The target is a thioredoxin family protein from Myxococcota.

Target sequence: MADVELLYFPDCPNVPAAREQLARAFAAVGLAPHWTEVDMSAESVPEHARGYGSPTILIDRCEVTGVAPLGGSSCRVYAGSDLRGAPPLDVIVARLRIASDSGSAEGT

Starting nanobody, numbered sequentially along the chain: QVQLVESGGGLVQAGGSLRLSCAASGSISDYILAGWYRQAPGKQRELVAAIYSSGRIDYADSVKGRFTLSRDNAKNTVYLQMNSLKPEDTAVYYCNVFDGTTYWGQGTQVTVSS

Predicted starting complex, target first:
């Protein structure tokens, strides 16, 4: 199963858009929605989740648009996305399909 | 805790219509997604139609123009109007609701005979 994380700051206004976009991506691949939300303002943020803006989607600990963590605590806007506060749907879907195939036997 | 009750499935001839209903029997504060998936024998489950909290509706390409998803917020009910049914629409149809927790209905069989 894919390890999907939504990284966020609680005061970021774009978090609802990211949740919708992620739910849409799960629906597109035929999977029930399932992810972990990581509050990046908390004391116990995992090292791999540090340095991203909000919101950020990681799949198998890789940021879905290919952006490295650069530090800071800014709110992100995604170019080319129909929900500007979230990564483009097709990008998330592609990454989710790849992760799902890696976790299951190759089909025909 | 939420229970989803599906109804409206059955046997219909190609070209016919059915209307599926899914009523939630509990309190759900906000839906992120509500809609329908289907699974034909030997195939993977696939999205049929979903409505999001924003009001956006997505349809699978195979049903677009033939199926219409609608929602009655007062009754916590979603409806799937299925027109121009084809044998390839034969499947078990599952209601799905996600509010941070995933809820599934028990499934209702739709069978379209040629």
């Amino acid at each position: 199963m894919a390890d999907v994380e939504l990284l966020y700051f609680p005061d970021c206004p774009n978090v609802p858009a990211a949740r919708e976009q992620l739910a849409r991506a799960f629906a597109a691949v035929g999977l029930a929605p399932h992810w972990t939300e990581v509050d990046m303002s908390a004391e116990s943020v995992p090292e791999h989740a540090r340095g991203y803006g909000s919101p950020t989607i990681l799949i198998d600990r890789c940021e879905v648009t290919g952006v490295a963590p650069l530090g800071g605590s800014s709110c992100r806007v995604y170019a080319g996305s129909d929900l500007r506060g979230a990564p483009p749907l097709d990008v998330i879907v592609a990454r989710l399909r790849i992760a799902s195939d890696s976790g299951s036997a190759e089909g025909t | 805790q939420v229970q989803l009750v599906e109804s409206g499935g059955g046997l219909v001839q190609a070209g016919g219509s059915l209307r599926l209903s899914c009523a939630a029997s509990g309190s759900i504060s906000d839906y992120i997604l509500a809609g329908w998936y289907r699974q034909a024998p030997g195939k993977q489950r696939e999205l049929v139609a979903a409505i999001y909290s924003s009001g956006r509706i997505d349809y699978a390409d195979s049903v677009k123009g033939r199926f219409t998803l609608s929602r009655d917020n007062a009754k916590n009910t979603v409806y799937l109007q299925m027109n121009s049914l084809k044998p390839e629409d034969t499947a078990v149809y599952y209601c799905n609701v996600f509010d941070g927790t995933t809820y599934w209905g028990q499934g209702t069989q739709v069978t379209v005979s040629s």

Every structure and effect described here is a prediction, and none rests on measured binding.

## Mutant 1

We begin with Ser53→Ala + Arg56→Tyr + Asp58→Pro + Phe98→Asn in the binder, and the modelled interaction gets weaker. In the starting design, Arg56 in the binder's CDR2 loop forms a salt bridge with the target's Glu20, while Phe98 in CDR3 rests on the target's Pro33 and Trp35. Ser53 and Asp58 make little or no contact. The mutant has no reliable placement on the target. Losing both a charge pair and an aromatic contact could explain that, but we cannot separate the four edits.

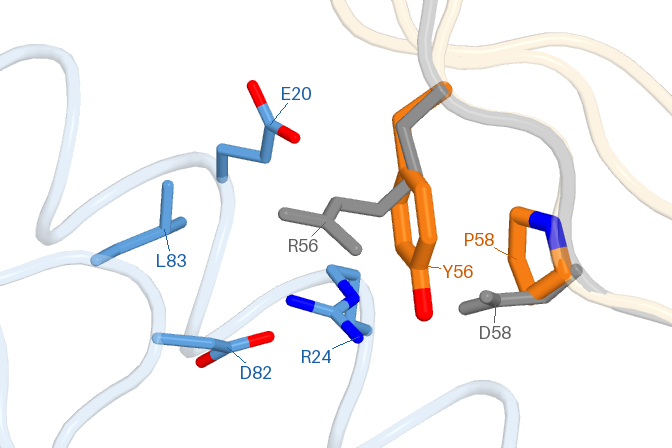
Arg56→Tyr and Asp58→Pro, laid onto the earlier pose near target Glu20, Arg24, Asp82 and Leu83, with old side chains in gray, new ones in orange and target residues in blue. Dashes in these pictures mark polar contacts in a single prediction; only those that persist from model to model count as bonds in the text.

## Mutant 2

Next comes Tyr52→Gln alone, which is inferior to the starting design by the score. The binder's Tyr52, in CDR2, lies against Glu20, Ala23 and Arg24 on a target helix. With glutamine there, the model cannot settle on a pose. A flexible amide probably covers this surface less well than the ring does.

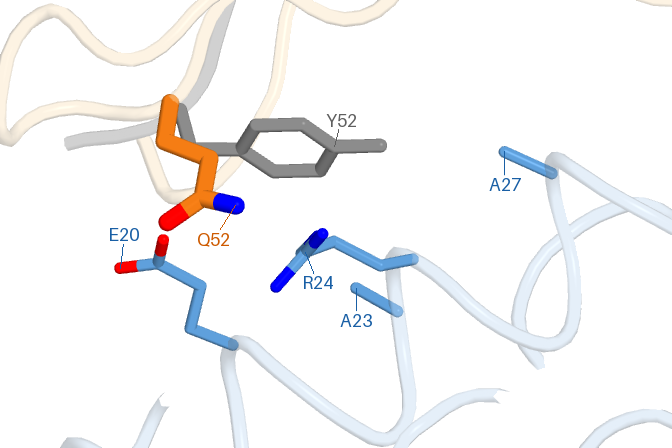
Tyr52→Gln, laid onto the earlier pose beside target Glu20, Ala23, Arg24 and Ala27.

## Mutant 3

Rewriting CDR2 with Ser53→His + Ser54→Glu + Arg56→Gln + Asp58→Trp is predicted to weaken binding. The binder's Ser54 normally hydrogen-bonds to the target's Glu20, the same acid that pairs with Arg56. These edits remove the positive partner and put a negative charge where the serine was. Repulsion is a plausible cause, although no dependable pose emerges to show it.

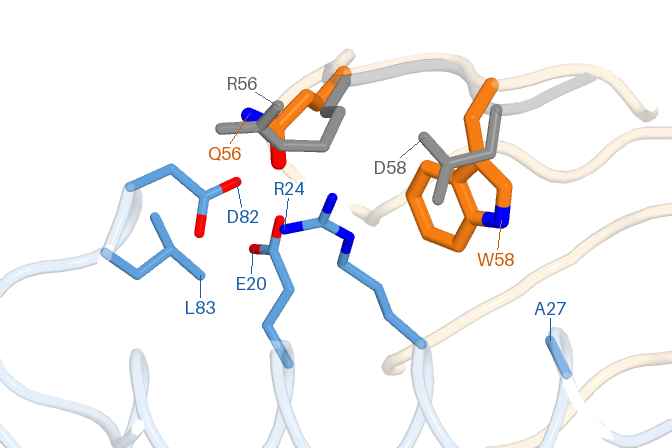
Arg56→Gln and Asp58→Trp, laid onto the earlier pose near target Glu20, Arg24, Ala27, Asp82 and Leu83.

## Mutant 4

With Ala34→Leu in CDR1, the modelled interaction gets stronger. Neither alanine nor leucine makes a steady contact with the target, so direct contacts do not explain the gain. Perhaps the larger side chain supports the binder's loops from within. We carry Leu34 forward in the running best, where the binder's Asp58 now forms a salt bridge with the target's Arg24.

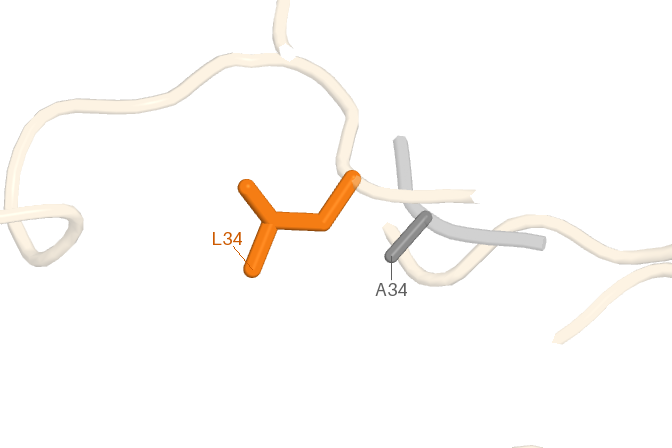
Ala34→Leu, with no target residue near enough to be drawn.

## Mutant 5

Tyr52→Leu + Asp58→Pro + Asn96→Leu + Phe98→Asp is far inferior to the running best by the score. The binder gives up the ring on the target helix, the salt bridge to target Arg24, and the ring on target Pro33 and Trp35. Its Asn96, in CDR3, only grazes that proline. No convincing complex results, and any of these changes could be responsible.

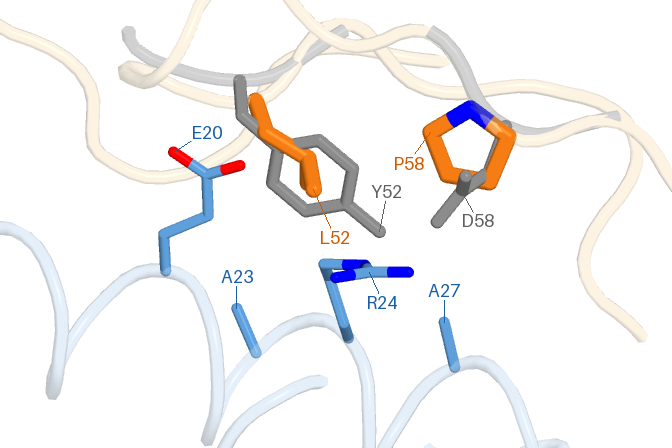
Tyr52→Leu and Asp58→Pro, laid onto the earlier pose beside target Glu20, Ala23, Arg24 and Ala27.

## Mutant 6

Now take Phe98→Pro by itself: the modelled interaction gets much weaker. Phenylalanine offers a broad, nonpolar face to the target's Pro33 and Trp35, two rings that suit an aromatic partner. Proline has far less reach and also constrains the CDR3 backbone. Either could be why the placement becomes uncertain.

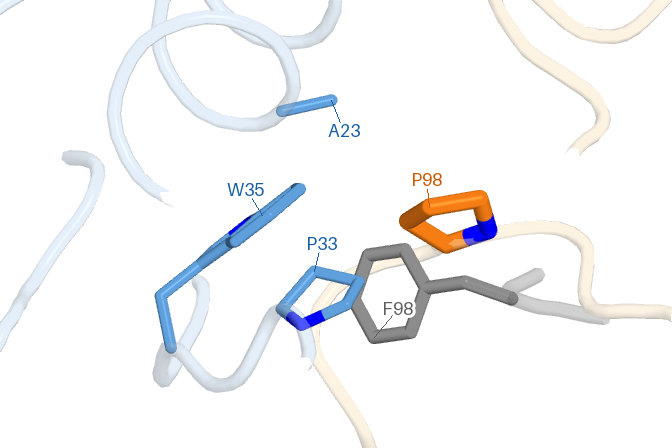
Phe98→Pro, shown with target Ala23, Pro33 and Trp35.

## Mutant 7

At the same position, Phe98→Arg is predicted to weaken binding greatly. Arginine is long and can stack on tryptophan, yet it yields no trustworthy pose here. The likely reading is that a flexible, charged side chain cannot replace the phenyl ring against the target's Pro33 and Trp35.

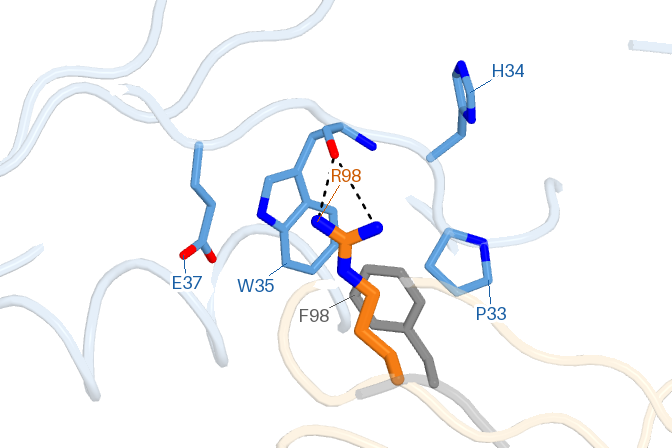
Phe98→Arg, shown with target Pro33, His34, Trp35 and Glu37.

## Mutant 8

Phe98→Val also comes out far inferior by the score. Valine is nonpolar, but the model again fails to place the binder with confidence. Together, the three single substitutions suggest that hydrophobicity alone is not enough, and that this target patch needs the size and flat shape of the ring.

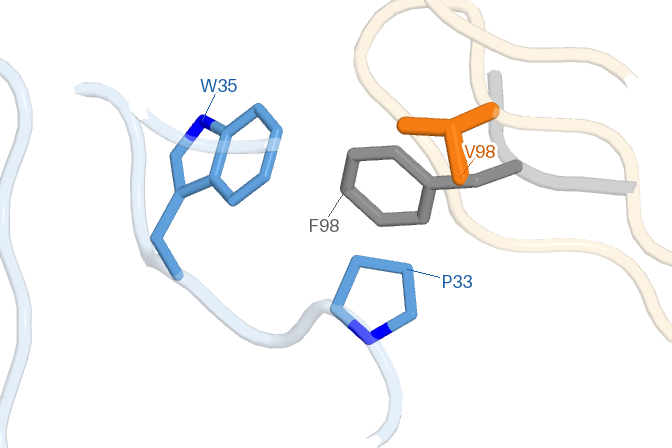
Phe98→Val, shown with target Pro33 and Trp35.

## Mutant 9

When we make Tyr52→Asp, the modelled interaction gets weaker. Aspartate trades the tyrosine's packing along the helix for a salt bridge with the target's Arg24, and the binder shifts. Its Ile32, Leu33 and Tyr37 gain contacts with target Glu20, Ala23 and Pro33, respectively. But its Ser54 and Arg56 both lose their polar links to Glu20, and Arg56 stops packing on Arg24. An acid that suits Arg24 may sit badly beside Glu20, so one new salt bridge can cost more than it brings.

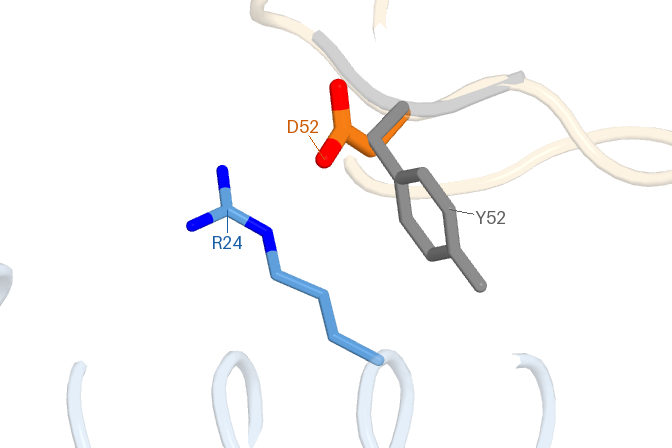
Tyr52→Asp beside target Arg24, with the old binder laid onto the new pose.

## Mutant 10

The combination Ile32→Leu + Tyr52→Phe + Asp58→Tyr + Gly100→Ser is predicted to weaken binding substantially. In the running best, Ile32 in CDR1 touches the target's Arg19 and Trp35, while Gly100 in CDR3 has no lasting contact. The first two edits look conservative, but they reshape one contact residue and strip a hydroxyl from another. The third removes the charge that pairs with target Arg24. With no reliable pose, the cause stays open.

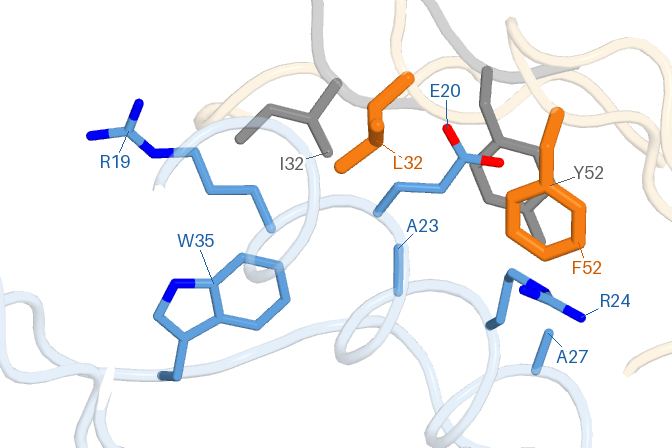
Tyr52→Phe and Ile32→Leu, shown with target Arg19, Glu20, Ala23, Arg24, Ala27 and Trp35.

## Mutant 11

For Tyr52→Arg + Arg56→Lys + Asp58→Ser + Phe98→Asn, the modelled interaction gets far weaker. CDR2 gains a positive charge near the target's Arg24 and loses the aspartate that pairs with it. Meanwhile, CDR3 loses the ring that lies on target Pro33 and Trp35. The model finds no firm arrangement, which fits the single edits at 98 without proving that position is the cause.

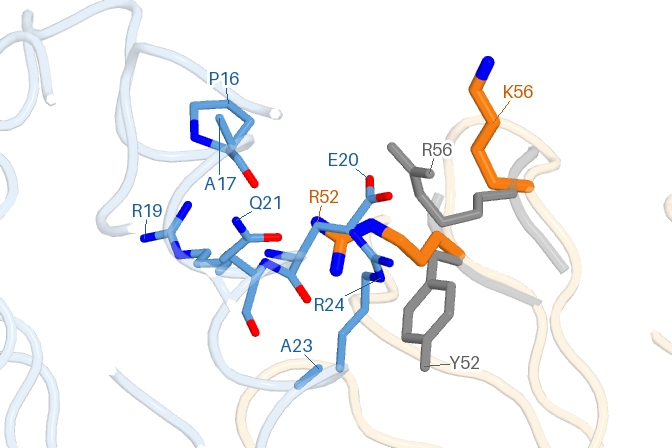
Tyr52→Arg and Arg56→Lys, laid onto the earlier pose near target Arg19, Glu20, Ala23, Arg24 and their neighbours.

## Mutant 12

Tyr52→Thr is superior to the running best by the score. Threonine still packs on the target's Glu20 and Arg24, and it adds a hydrogen bond to Glu20. The binder's Leu33 picks up target Ala23, and its Arg56 reaches target Leu83 and the backbone of Asp82. In exchange, binder Tyr37 and Thr102 lose hydrogen bonds to the backbone of target Leu31 and Pro33, respectively.

Why might threonine suit a site where glutamine and aspartate do not? It is compact and uncharged, with a hydroxyl for the acid and a methyl group for packing. Thr52 joins Leu34 in the running best.

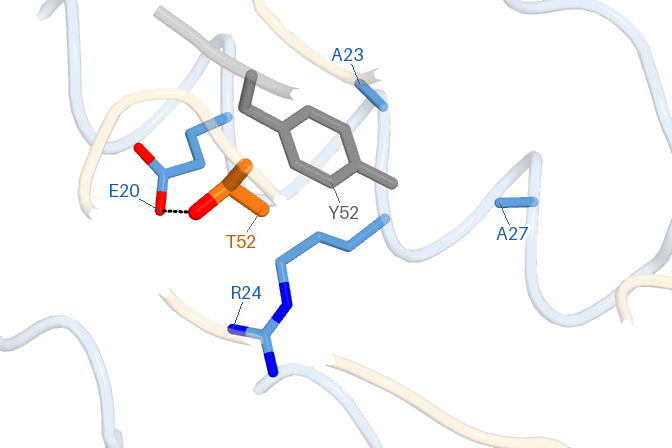
Tyr52→Thr, shown with target Glu20, Ala23, Arg24 and Ala27.

## Mutant 13

On this background, Arg56→His is predicted to weaken binding. Histidine packs on the target's Arg24 and removes the close approach of two positive charges, but it gives up arginine's contacts with target Asp82 and Leu83. The binder's Asp58 also loses its salt bridge to Arg24, and its Phe98 leaves target Ala23. New packing on target Ala27, Gly30 and Ala32 apparently does not make up the difference.

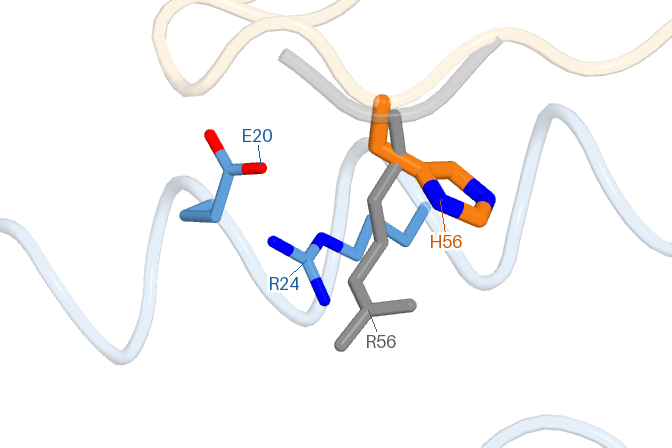
Arg56→His beside target Glu20 and Arg24, with the old binder laid onto the new pose.

## Mutant 14

Ile32→Asn leaves the modelled interaction much weaker. Isoleucine lies against the target's Arg19 and Glu20, whereas asparagine keeps only Arg19, and the pose moves. The binder's Leu33 gains target Pro33, and its Tyr37 trades target Ala27 for Leu31. Its Arg56 loses the hydrogen bond to target Asp82 and the packing on Leu83. In this setting, the cost may come as much from the shift as from the lost nonpolar surface.

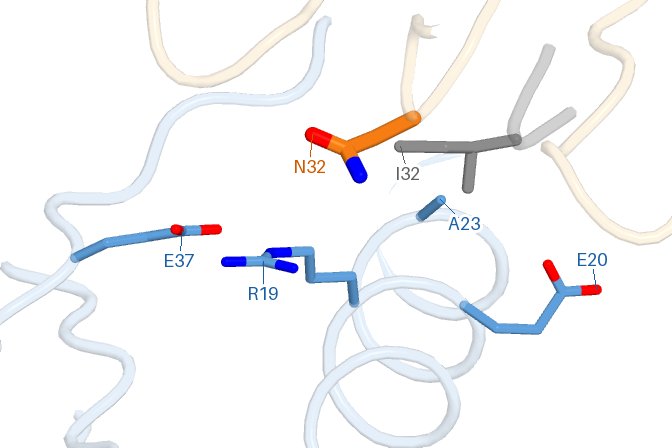
Ile32→Asn, shown with target Arg19, Glu20, Ala23 and Glu37.

## Mutant 15

By the score, Ile32→Phe + Thr52→Phe + Ser54→Thr + Asp58→Glu is far inferior. Two bulky rings replace smaller residues facing the target helix, and one removes the hydrogen bond from binder Thr52 to target Glu20. The other edits keep their chemistry but alter the shape of residues that engage target Glu20 and Arg24. Crowding is possible, though the pose is too uncertain to tell.

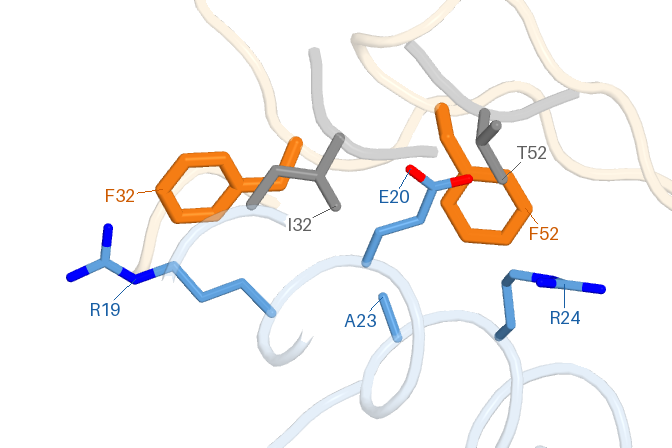
Thr52→Phe and Ile32→Phe, shown with target Arg19, Glu20, Ala23 and Arg24.

## Mutant 16

Ile32→Asn + Ser53→Ala + Arg56→His + Thr102→Ser is predicted to strengthen binding greatly. The binder shifts, so that Asn32 packs on the target's Arg19 and Trp35, and His56 rests on Arg24 in place of Asp82 and Leu83. Ala53 only brushes target Glu20, and Ser102 in CDR3 only brushes target Pro33, much like their predecessors.

Elsewhere, binder Leu33 gains target Pro33, binder Tyr37 moves from target Ala27 to Ala32, and the framework's Leu47 forms a backbone-to-backbone hydrogen bond with target Gly30. The Asp58 salt bridge goes, as does the contact between Phe98 and target Ala23.

Notice that Asn32 and His56 are each unfavorable alone. Their effect depends on the accompanying edits, perhaps because the set allows a different seating on the target. No single edit can take the credit, and all four pass into the running best.

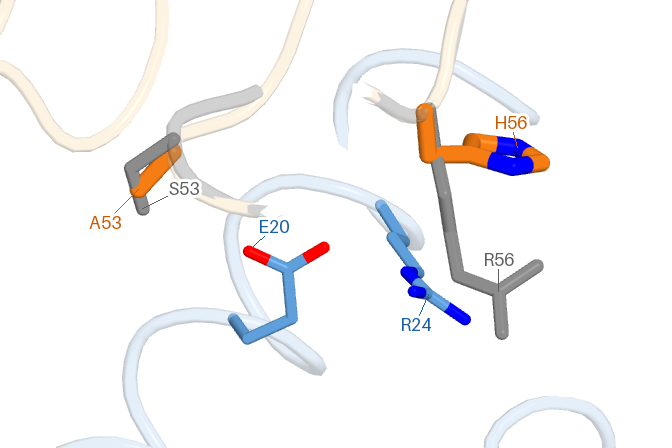
Arg56→His and Ser53→Ala near target Glu20 and Arg24, with the old binder laid onto the new pose.

## Mutant 17

With Asp30→Gly, the modelled interaction stays about the same. This CDR1 position has no steady contact with the target before or after, which probably explains why losing its charge matters so little. The running best keeps Asp30.

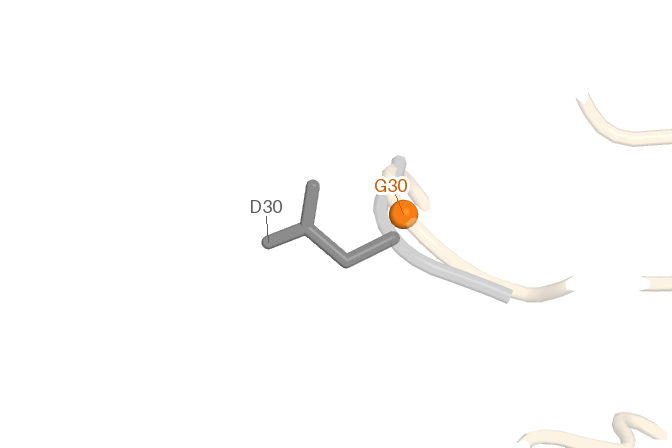
Asp30→Gly, with no target residue within drawing range.

## Mutant 18

Asn32→Asp + Thr52→Asn + Asp58→Glu + Asn96→Tyr is predicted to weaken binding sharply. The binder gains a charge where it packs on target Arg19 and Trp35, and loses the threonine fitted against Glu20, Ala23 and Arg24. Larger side chains also arrive where Asp58 meets target Ala27 and Asn96 skims target Pro33. No credible pose remains, so we cannot tell which change is costly.

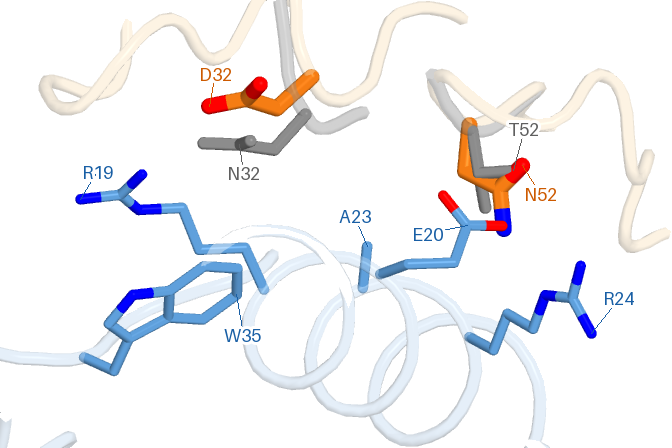
Asn32→Asp and Thr52→Asn, laid onto the earlier pose near target Arg19, Glu20, Ala23, Arg24 and Trp35.

## Mutant 19

Under Asn32→Ser + Thr52→Ser + Ser54→Asn + Phe98→Leu, the modelled interaction gets far weaker. In the running best, binder Ser54 hydrogen-bonds to both target Glu20 and Arg24, and Phe98 covers target Pro33, His34 and Trp35. This mutant replaces both and trims the packing side chains at 32 and 52. Its placement is unreliable, perhaps because several modest changes disturb the helix and loop contacts at once.

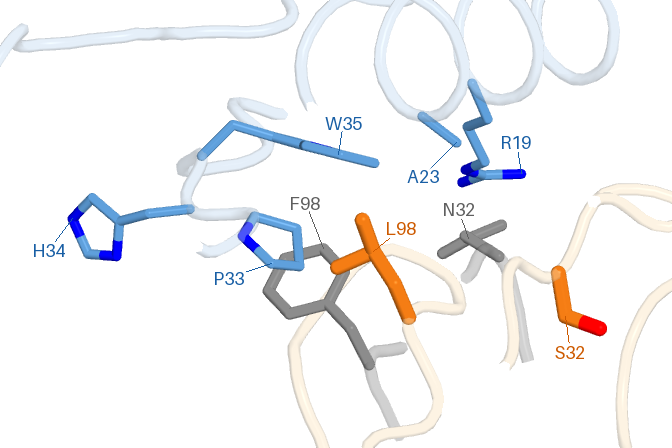
Phe98→Leu and Asn32→Ser, shown with target Arg19, Ala23, Pro33, His34 and Trp35.

## What the predictions favor

The best design overall is mutant 16, carrying Ile32→Asn + Ala34→Leu + Tyr52→Thr + Ser53→Ala + Arg56→His + Thr102→Ser. It is far superior to the start by the score, and its interface is predicted with confidence.

Final sequence: QVQLVESGGGLVQAGGSLRLSCAASGSISDYNLLGWYRQAPGKQRELVAAITASGHIDYADSVKGRFTLSRDNAKNTVYLQMNSLKPEDTAVYYCNVFDGTSYWGQGTQVTVSS

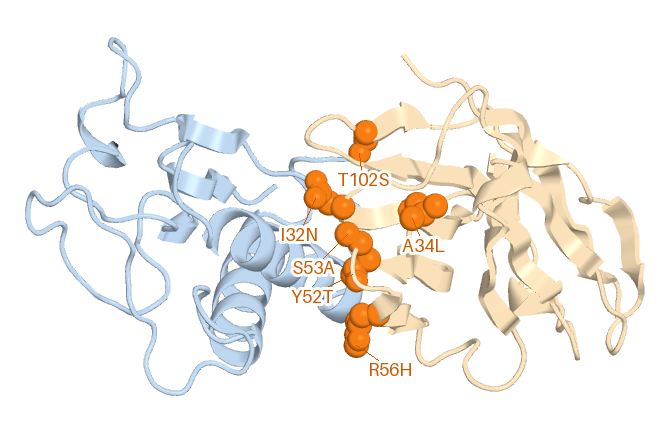
The whole final complex, with the target in pale blue, the binder in pale orange and the side chains that differ from the start as orange spheres.

So what does this target want? Along its helix, the predictions favor small hydroxyl-bearing binder residues: Thr52 to hydrogen-bond with Glu20 while packing on Ala23 and Arg24, and Ser54 to bond with both Glu20 and Arg24. Binder His56 and Asp58 add packing on Arg24 and Ala27.

On the adjoining target loop, they favor an aromatic ring at binder position 98, lying across Pro33, His34 and Trp35. Binder Asn32 and Leu33 each span helix and loop. The framework matters too, with Leu47 meeting target Ala27 and Gly30, and Tyr37 and Trp104 meeting target Ala32. Leucine is preferred at binder position 34, despite having no steady contact.

The predictions argue against proline, arginine or valine at binder position 98, and against glutamine or aspartate at 52. They give little reason to chase salt bridges, since the best design has none. And they favor Asn32 and His56 only as part of the set with Ala53 and Ser102, so avoid introducing either one alone.